Q: What surface does this minibinder cover on its target, a DUF1488 domain-containing protein from Hoeflea?

Target: MIAFPNEMRSFDEDAGTFRFSGYDGVMEVRFVLEAPALERLAGLSRSADTKYLDAFDQNRKQIQAAALKAYQRTHKSLIRLTTADF

Starting binder: SILELSEEEEEILRRVIKIMKKELRKNRGRIERLKKTGNDLSLDDFDFFSDLRSSFYQIAASQPGNTEELIKKVMYLQKERFLELMLEYED

This is the structural model for those sequences.
């Protein structure tokens, strides 16, 4: 069972991706969430003023649910989440 | 928050951090800054933190003794608490 014991995340503006981690026991599983997936999830439009990290924080439950599902299907240690995962 | 460790777990922890001493000293300024930084990390800082936790795991897993519970307790810490722990045992 994967857990998300901390709330750390990073937004890579150039790549348009968010990074965060989950843990299956002591094993780190790294996730890369594509910004378009968050935009769709949060109802955001792309602009210079978009507060992507606030949107991430407000949608953590859904992001973590998608991450869990993707991990259970693949068991990879680096997992990319796209619009298809929501 | 302070971990509740057995005497054996605390001895193992001190040994692991002693092995990491050079790495921790080299990066002390960065670690101090990251301890006070919120959860909005740059990509480089996120990767640094992740790699530091991985270093702890690899070293601790190689130590003699009952390391599994110690590793679990430390690896589940929030960022600030993990970094406090790394600095607390540094000489």
């Amino acid at each position: 069972m994967i857990a998300f014991p901390n709330e750390m995340r990073s937004f890579d503006e150039d790549a348009g991706t968010f990074r965060f981690s989950g843990y299956d026991g002591v094993m780190e599983v790294r996730f890369v969430l594509e910004a378009p997936a968050l935009e769709r999830l949060a109802g955001l439009s792309r602009s210079a003023d978009t507060k992507y990290l606030d949107a991430f924080d407000q949608n953590r439950k859904q992001i973590q649910a998608a991450a869990l599902k993707a991990y259970q299907r693949t068991h990879k240690s680096l997992i990319r989440l796209t619009t298809a995962d929501f | 928050s302070i971990l509740e460790l057995s005497e054996e777990e605390e001895e193992i922890l001190r040994r692991v951090i002693k092995i990491m001493k050079k790495e921790l000293r080299k990066n002390r300024g960065r670690i101090e800054r990251l301890k006070k930084t919120g959860n909005d990390l740059s990509l480089d800082d996120f990767d640094f933190f992740s790699d530091l936790r991985s270093s702890f795991y690899q070293i601790a897993a190689s130590q003699p003794g009952n390391t599994e519970e110690l590793i679990k307790k430390v690896m589940y810490l929030q960022k600030e608490r993990f970094l406090e722990l790394m600095l607390e045992y540094e000489d």

A: It covers several strands and their adjoining loops, where the target's Met8, Phe20 and Tyr23 offer nonpolar contact amid charged Arg9, Arg19, Glu28 and Arg30. Every structure and change in binding here is predicted, not measured.

Q: The binder's Ser50 hydrogen-bonds to the target's Glu28. Does S50Q improve binding?

A: No, predicted binding gets worse, and no reliable pose emerges. Glutamine may be too long for this site.

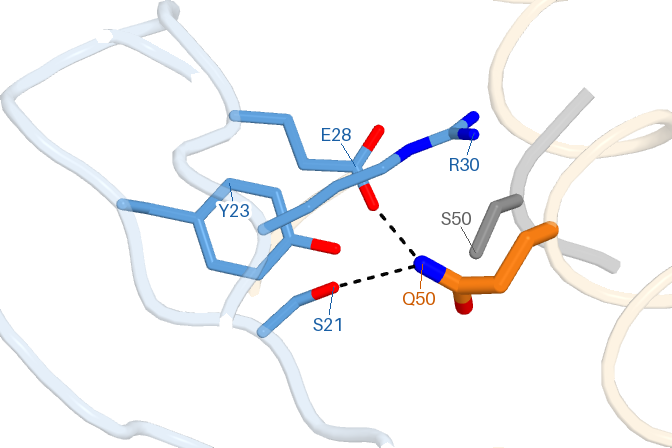
S50Q is shown with the old side chain gray, the new one orange, and target Ser21, Tyr23, Glu28 and Arg30 blue. Here and below, any dashes link polar atoms that lie close in one sampled model; some don't hold up in repeat predictions, and the text doesn't count them.

Q: How's binding affected by N39H, F46I and Q78M together? Binder Asn39 hydrogen-bonds to target Arg9, binder Phe46 rests on target residues including Met8, Arg19 and Phe20, and binder Gln78 bonds to target Pro5's backbone.

A: Negatively, in the prediction. The binder's placement becomes uncertain, and no single mutation can be blamed.

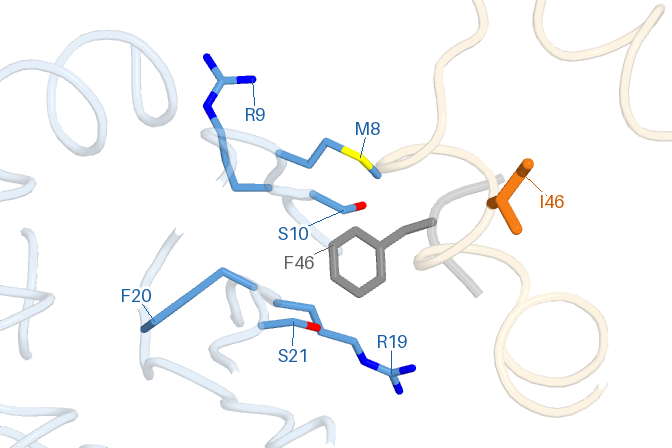
F46I is overlaid on the earlier pose, near target Met8, Arg19 and Phe20.

Q: The binder's Tyr76 lies against target Pro5, Tyr23 and Gly25, hydrogen-bonding to that glycine's backbone. Is Y76K something I'd regret ordering, binding-wise?

A: Probably; modelled binding gets worse, with no dependable pose. The starting arrangement may rely on the tyrosine's contacts.

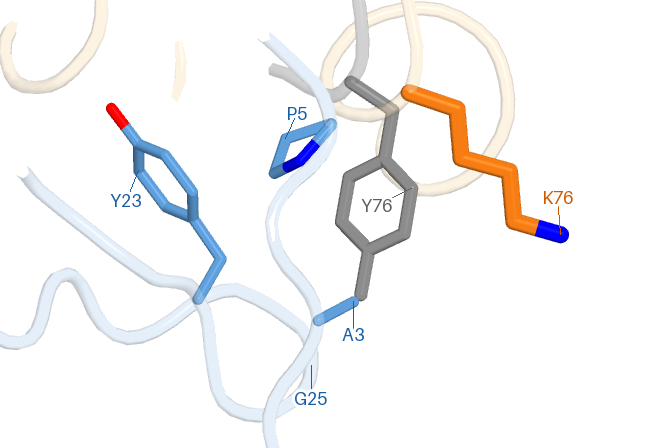
Y76K appears beside target Pro5, Tyr23 and Gly25.

Q: Binder Asn39 touches target Glu7 and Met8 as well as Arg9. Does N39D alone improve binding?

A: No, it is predicted to weaken binding. The pose is unresolved, though an acid near the target's Glu7 could be unwelcome.

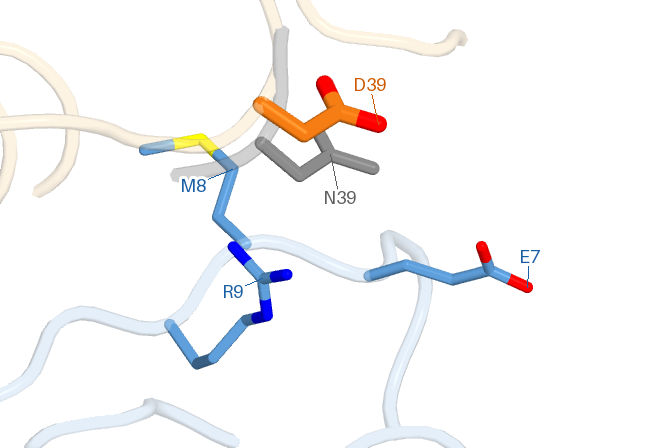
N39D is shown with target Glu7, Met8 and Arg9.

Q: How's binding affected by F46S, which removes the binder's ring from target Met8, Arg9, Ser10, Arg19 and Phe20?

A: Negatively, by the computation, and the binder has no clear position. Serine is probably too small and polar to cover that patch.

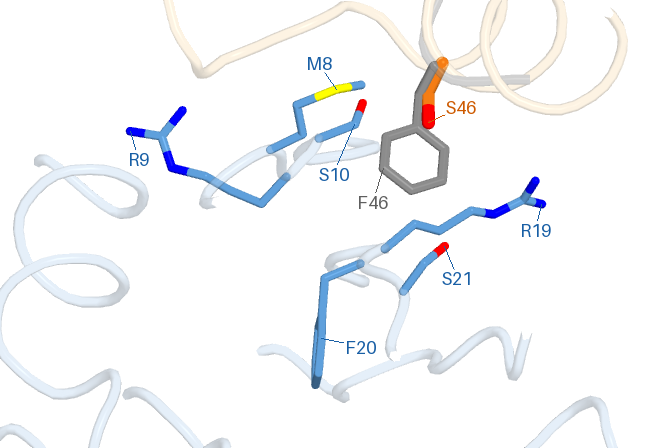
F46S is overlaid on the earlier pose, among target Met8, Arg19 and Phe20.

Q: The binder's Lys79 leans on target Met8. Would I regret ordering K79R?

A: Probably; expected binding drops. The charge is preserved, and without a trustworthy pose the cause is unclear.

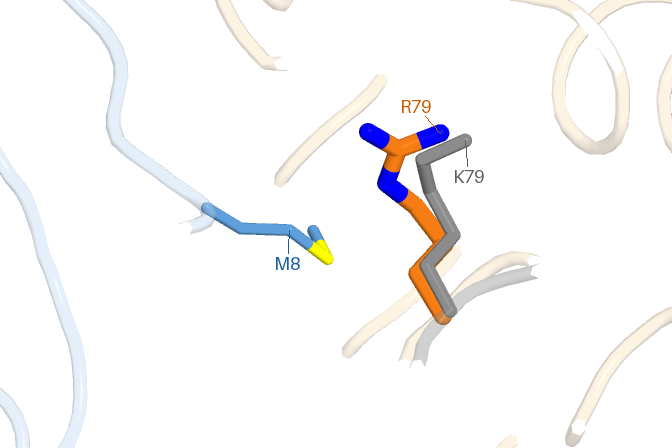
K79R is overlaid on the earlier pose beside target Met8.

Q: Binder Leu43 contacts target Ser10, Asp12 and Arg19. Does L43A improve binding when combined with N39D, by target Arg9, and Y76K, by target Tyr23?

A: Yes, predicted binding improves greatly, making this the current lead. The pose shifts: binder Asp39 forms a salt bridge with target Arg9, pairs backbones with target Phe11 and touches target Leu53. Binder Ala43 meets target Arg19, while binder Lys76 only grazes target Pro5 and Asn6.

N39D and Y76K each hurt alone, so their effects may depend on the new pose. L43A is never tested alone, so the credit belongs to the combination.

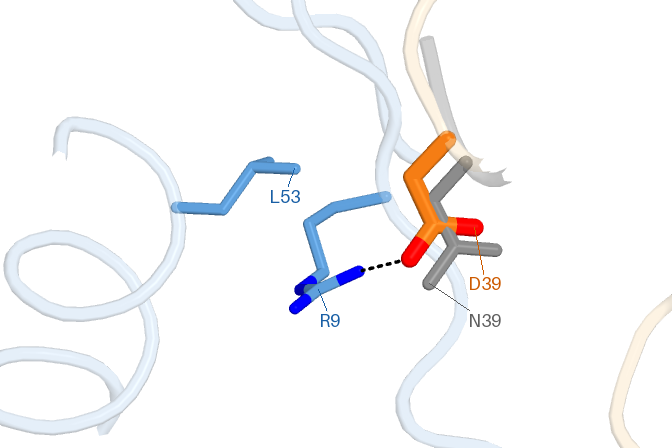
N39D is shown near target Arg9 and Leu53, with the old binder laid onto the new pose.

Q: In this lead, binder Phe46 sits on target Met8, Arg19 and Phe20. How's binding affected by F46M?

A: Very negatively, in the prediction, with no convincing pose. Methionine is nonpolar too, which suggests that the ring's flat, rigid shape matters.

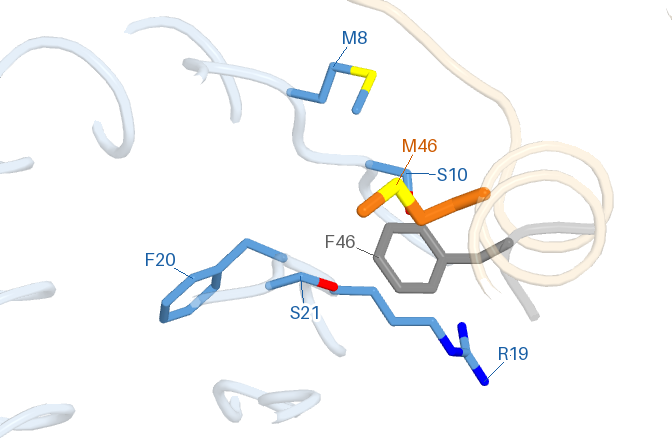
F46M appears among target Met8, Arg19 and Phe20.

Q: The binder's Ala43, Phe49 and Ser50 contact target Arg19, Met8 and Glu28, respectively. Would I regret ordering A43L, F49I and S50E together?

A: Probably; computed binding gets far worse. Binder Leu43 and Ile49 keep those partners, but Glu50, while hydrogen-bonding to target Tyr23, puts negative charge beside target Glu28. Binder Asp39 also loses its backbone bond to target Phe11. Repulsion plausibly contributes, though this round doesn't isolate it.

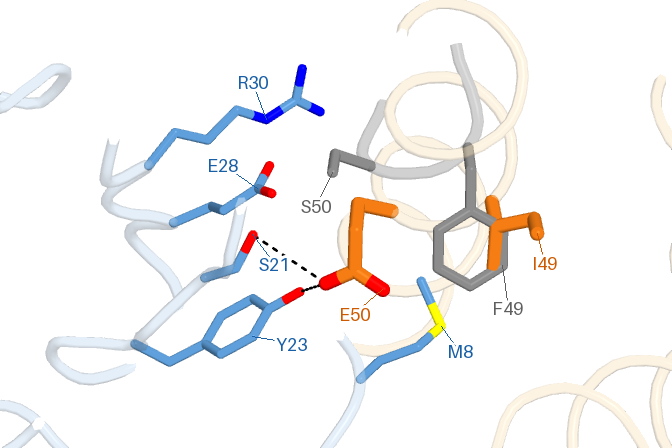
S50E and F49I are shown with target Met8, Tyr23 and Glu28.

Q: Binder Asp40 brushes target Phe11, binder Met75 contacts target Pro5, Asn6 and Tyr23, and binder Lys79 meets target Met8. Does combining D40I, M75I and K79I improve binding?

A: No, modelled binding worsens. Binder Ile40 reaches target Phe11, Glu13 and Leu53, and the other two positions keep their partners. However, binder Arg53 loses a hydrogen bond to target Asn6, and binder Tyr57 loses its packing against target Gly25, which may outweigh the gains.

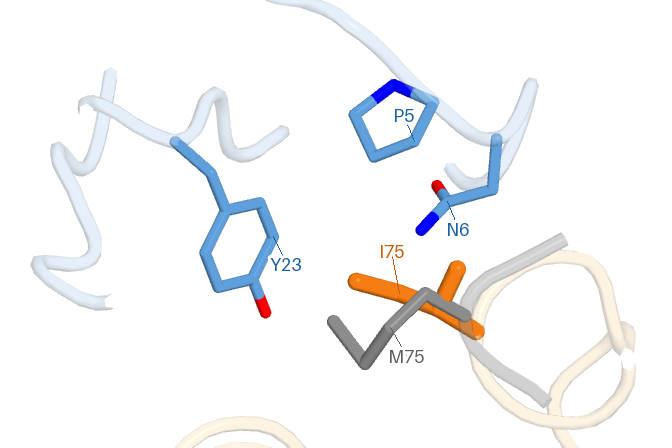
M75I appears beside target Pro5, Asn6 and Tyr23.

Q: How's binding affected by D39N, A43E and K76Y? Binder Asp39 bridges to target Arg9, binder Ala43 touches target Arg19, and binder Lys76 skims target Pro5 and Asn6.

A: Very negatively, as computed, leaving the pose uncertain. Losing the salt bridge could matter, as could adding an acid near target Asp12, but the effects can't be separated.

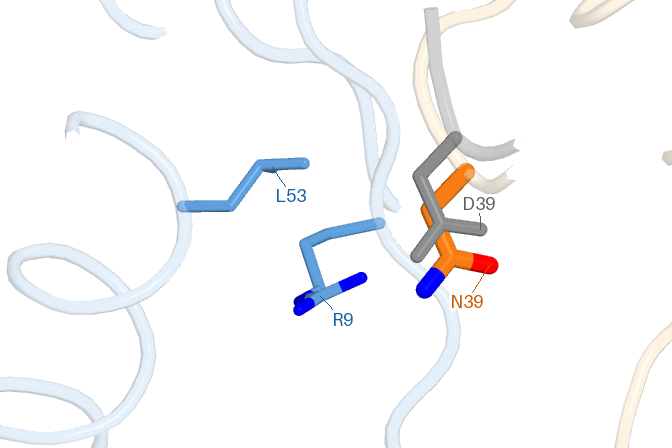
D39N is overlaid on the earlier pose, near target Arg9 and Leu53.

Q: Binder Asp40 hardly reaches target Phe11. Is D40N something I'd regret ordering?

A: No, it greatly improves predicted binding and joins the current lead. Binder Asn40 rests against target Glu13. Removing a negative charge probably makes that acidic neighbor easier to approach. Isoleucine also reaches it, but its two accompanying mutations obscure any benefit.

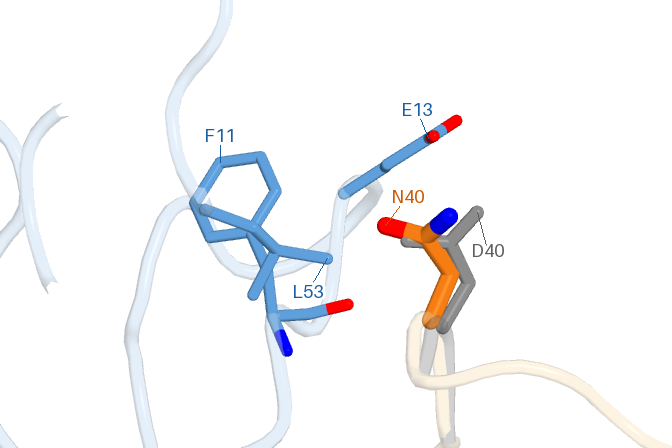
D40N is shown with target Phe11, Glu13 and Leu53.

Q: The binder's Glu11, Val16 and Ser62 make no lasting target contact. Do E11K, V16A and S62A together improve binding?

A: No, they're predicted to be roughly neutral and aren't kept. All three remain off the interface. Hydrogen bonds to target Ser10 and Ser21 appear elsewhere, without evident benefit.

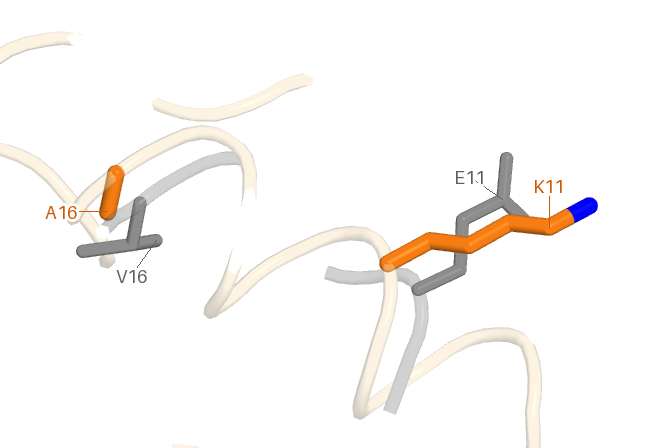
E11K and V16A are shown with no target residue close enough to draw.

Q: Binder Met75 lies against target Pro5 and Tyr23, with a backbone hydrogen bond to target Asn6. How's binding affected by M75S?

A: Very negatively, in the model. Serine keeps the Pro5 and Asn6 contacts but loses Tyr23, and binder Asp39 parts from target Leu53. Reaching that tyrosine seems to take nonpolar bulk, which methionine and isoleucine both supply.

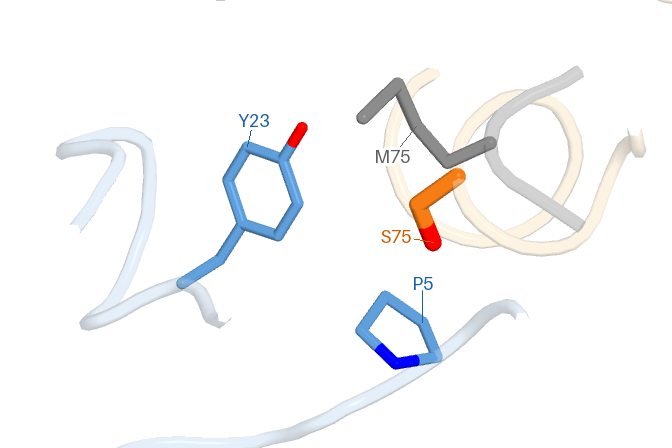
M75S appears beside target Pro5 and Tyr23.

Q: Binder Asp51 forms a salt bridge with target Arg30 but sits near target Glu28, another acid. Would I regret ordering D51K?

A: Probably; expected binding gets worse. Lysine finds no stable partner. It gives up the bridge and may be repelled by the arginine.

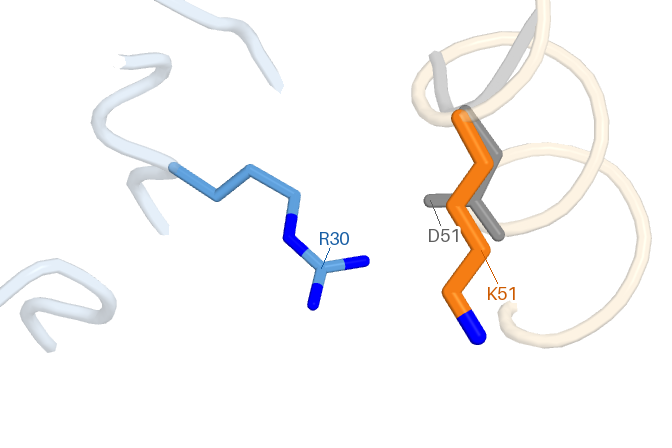
D51K is shown with target Arg30.

Q: Binder Gln58 just grazes target Val26, while the binder's Gln78 and Arg81 have no persistent target contact. Does combining Q58M, Q78K and R81E improve binding?

A: Yes, predicted binding improves, and this becomes the current lead. The new side chains engage the target no more than the old ones. Elsewhere, binder Leu41 gains a backbone pairing with target Phe11, and binder Ala43 settles against target Arg19. The effect may be indirect, and the contacts don't reveal which mutation matters.

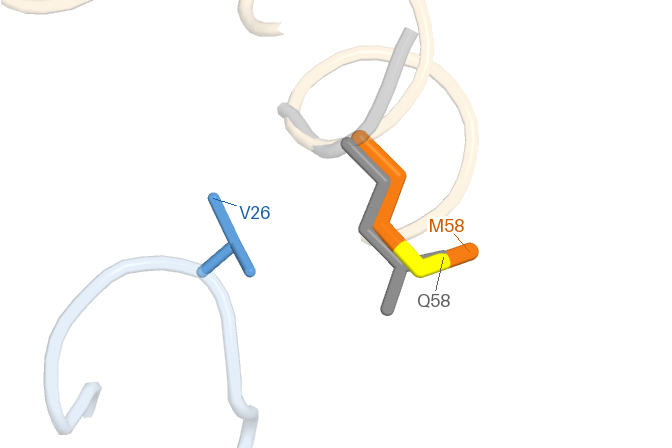
Q58M appears near target Val26.

Q: How's binding affected by D51S, given that binder Asp51 still bridges to target Arg30 beside target Glu28?

A: It isn't, really, in the prediction, so aspartate stays. Serine hydrogen-bonds to that arginine. Binder Ser50 gains a bond to target Ser21, while binder Ser54 trades its bond to target Glu28 for simple contact. Less repulsion may offset the lost salt bridge.

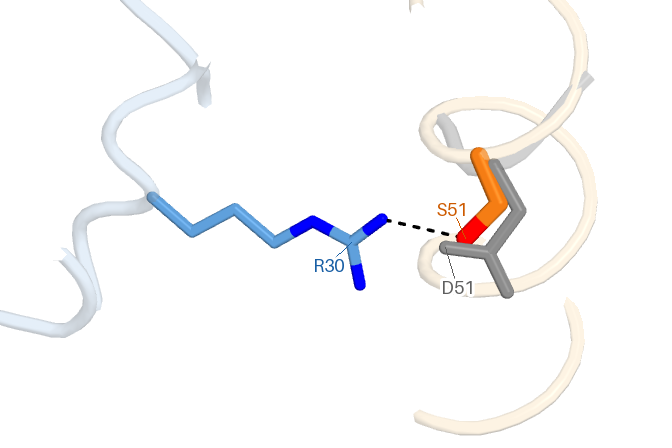
D51S is shown beside target Arg30.

Q: Binder Phe46 still covers target Met8, Arg19 and Phe20. Is F46V something I'd regret ordering?

A: Probably; computed binding falls sharply, and no credible pose remains. Short, branched valine likely can't span the surface that the ring covers.

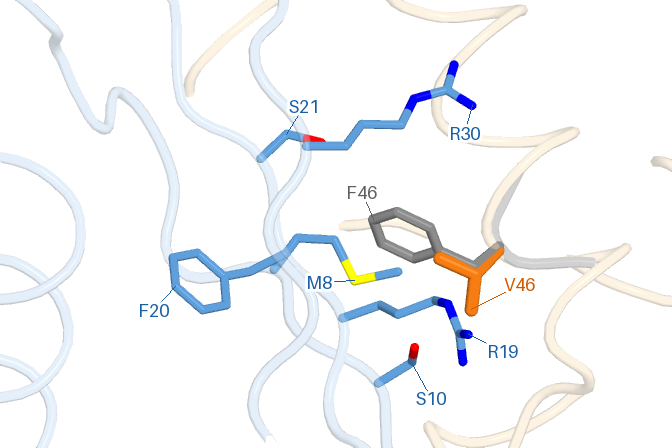
F46V is overlaid on the earlier pose, near target Met8, Arg19 and Phe20.

Q: Binder Ala43 touches target Arg19 and makes a backbone hydrogen bond to target Asp12. Does A43K improve binding?

A: No, it's roughly neutral as modelled, so alanine stays. Lysine keeps both contacts, perhaps explaining the tolerance, although hydrogen bonds from binder Leu41 to target Phe11 and from binder Ser50 to target Glu28 disappear.

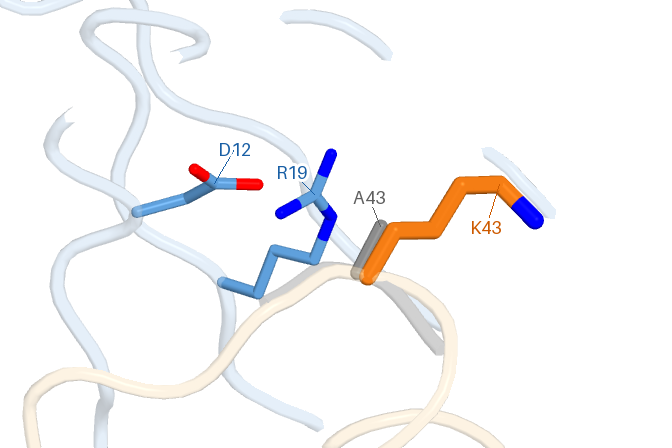
A43K appears with target Asp12 and Arg19.

Q: Which design comes out best overall?

A: The one carrying N39D, D40N, L43A, Q58M, Y76K, Q78K and R81E. Its interface is confidently modelled, and it is predicted to bind far better than the start.

Final binder: SILELSEEEEEILRRVIKIMKKELRKNRGRIERLKKTGDNLSADDFDFFSDLRSSFYMIAASQPGNTEELIKKVMKLKKEEFLELMLEYED

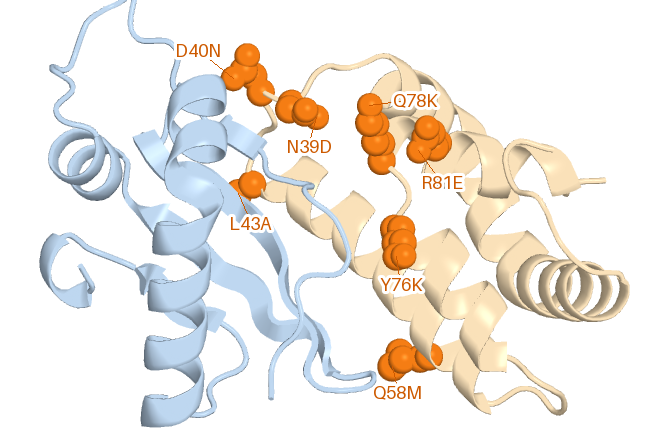
The final complex has the target in pale blue, the binder in pale orange, and side chains that differ from the start as orange spheres.

Q: What does this target want from a binder?

A: The predictions favor a binder loop whose Asp39 and Leu41 pair backbones with target Phe11, with the aspartate also bridging to target Arg9 and a neutral Asn40 beside target Glu13. That aspartate succeeds in the company of binder Ala43 and Lys76, but not alone.

For nonpolar contact, they favor the binder's aromatic Phe46 over target Met8, Arg19 and Phe20, and its bulky Met75 against target Pro5 and Tyr23. Binder Phe49 and Lys79 also meet target Met8, and binder Tyr57, never varied, covers target Tyr23, Gly25 and Val26. On the polar side, they favor the binder's small Ser50 facing target Glu28, and aspartate or serine at binder position 51 facing target Arg30.

In the binder, the predictions argue against replacing Phe46, shrinking Met75 to serine, lengthening Ser50, swapping Lys79 for arginine, leaving an acid at position 40 or putting a positive charge at 51.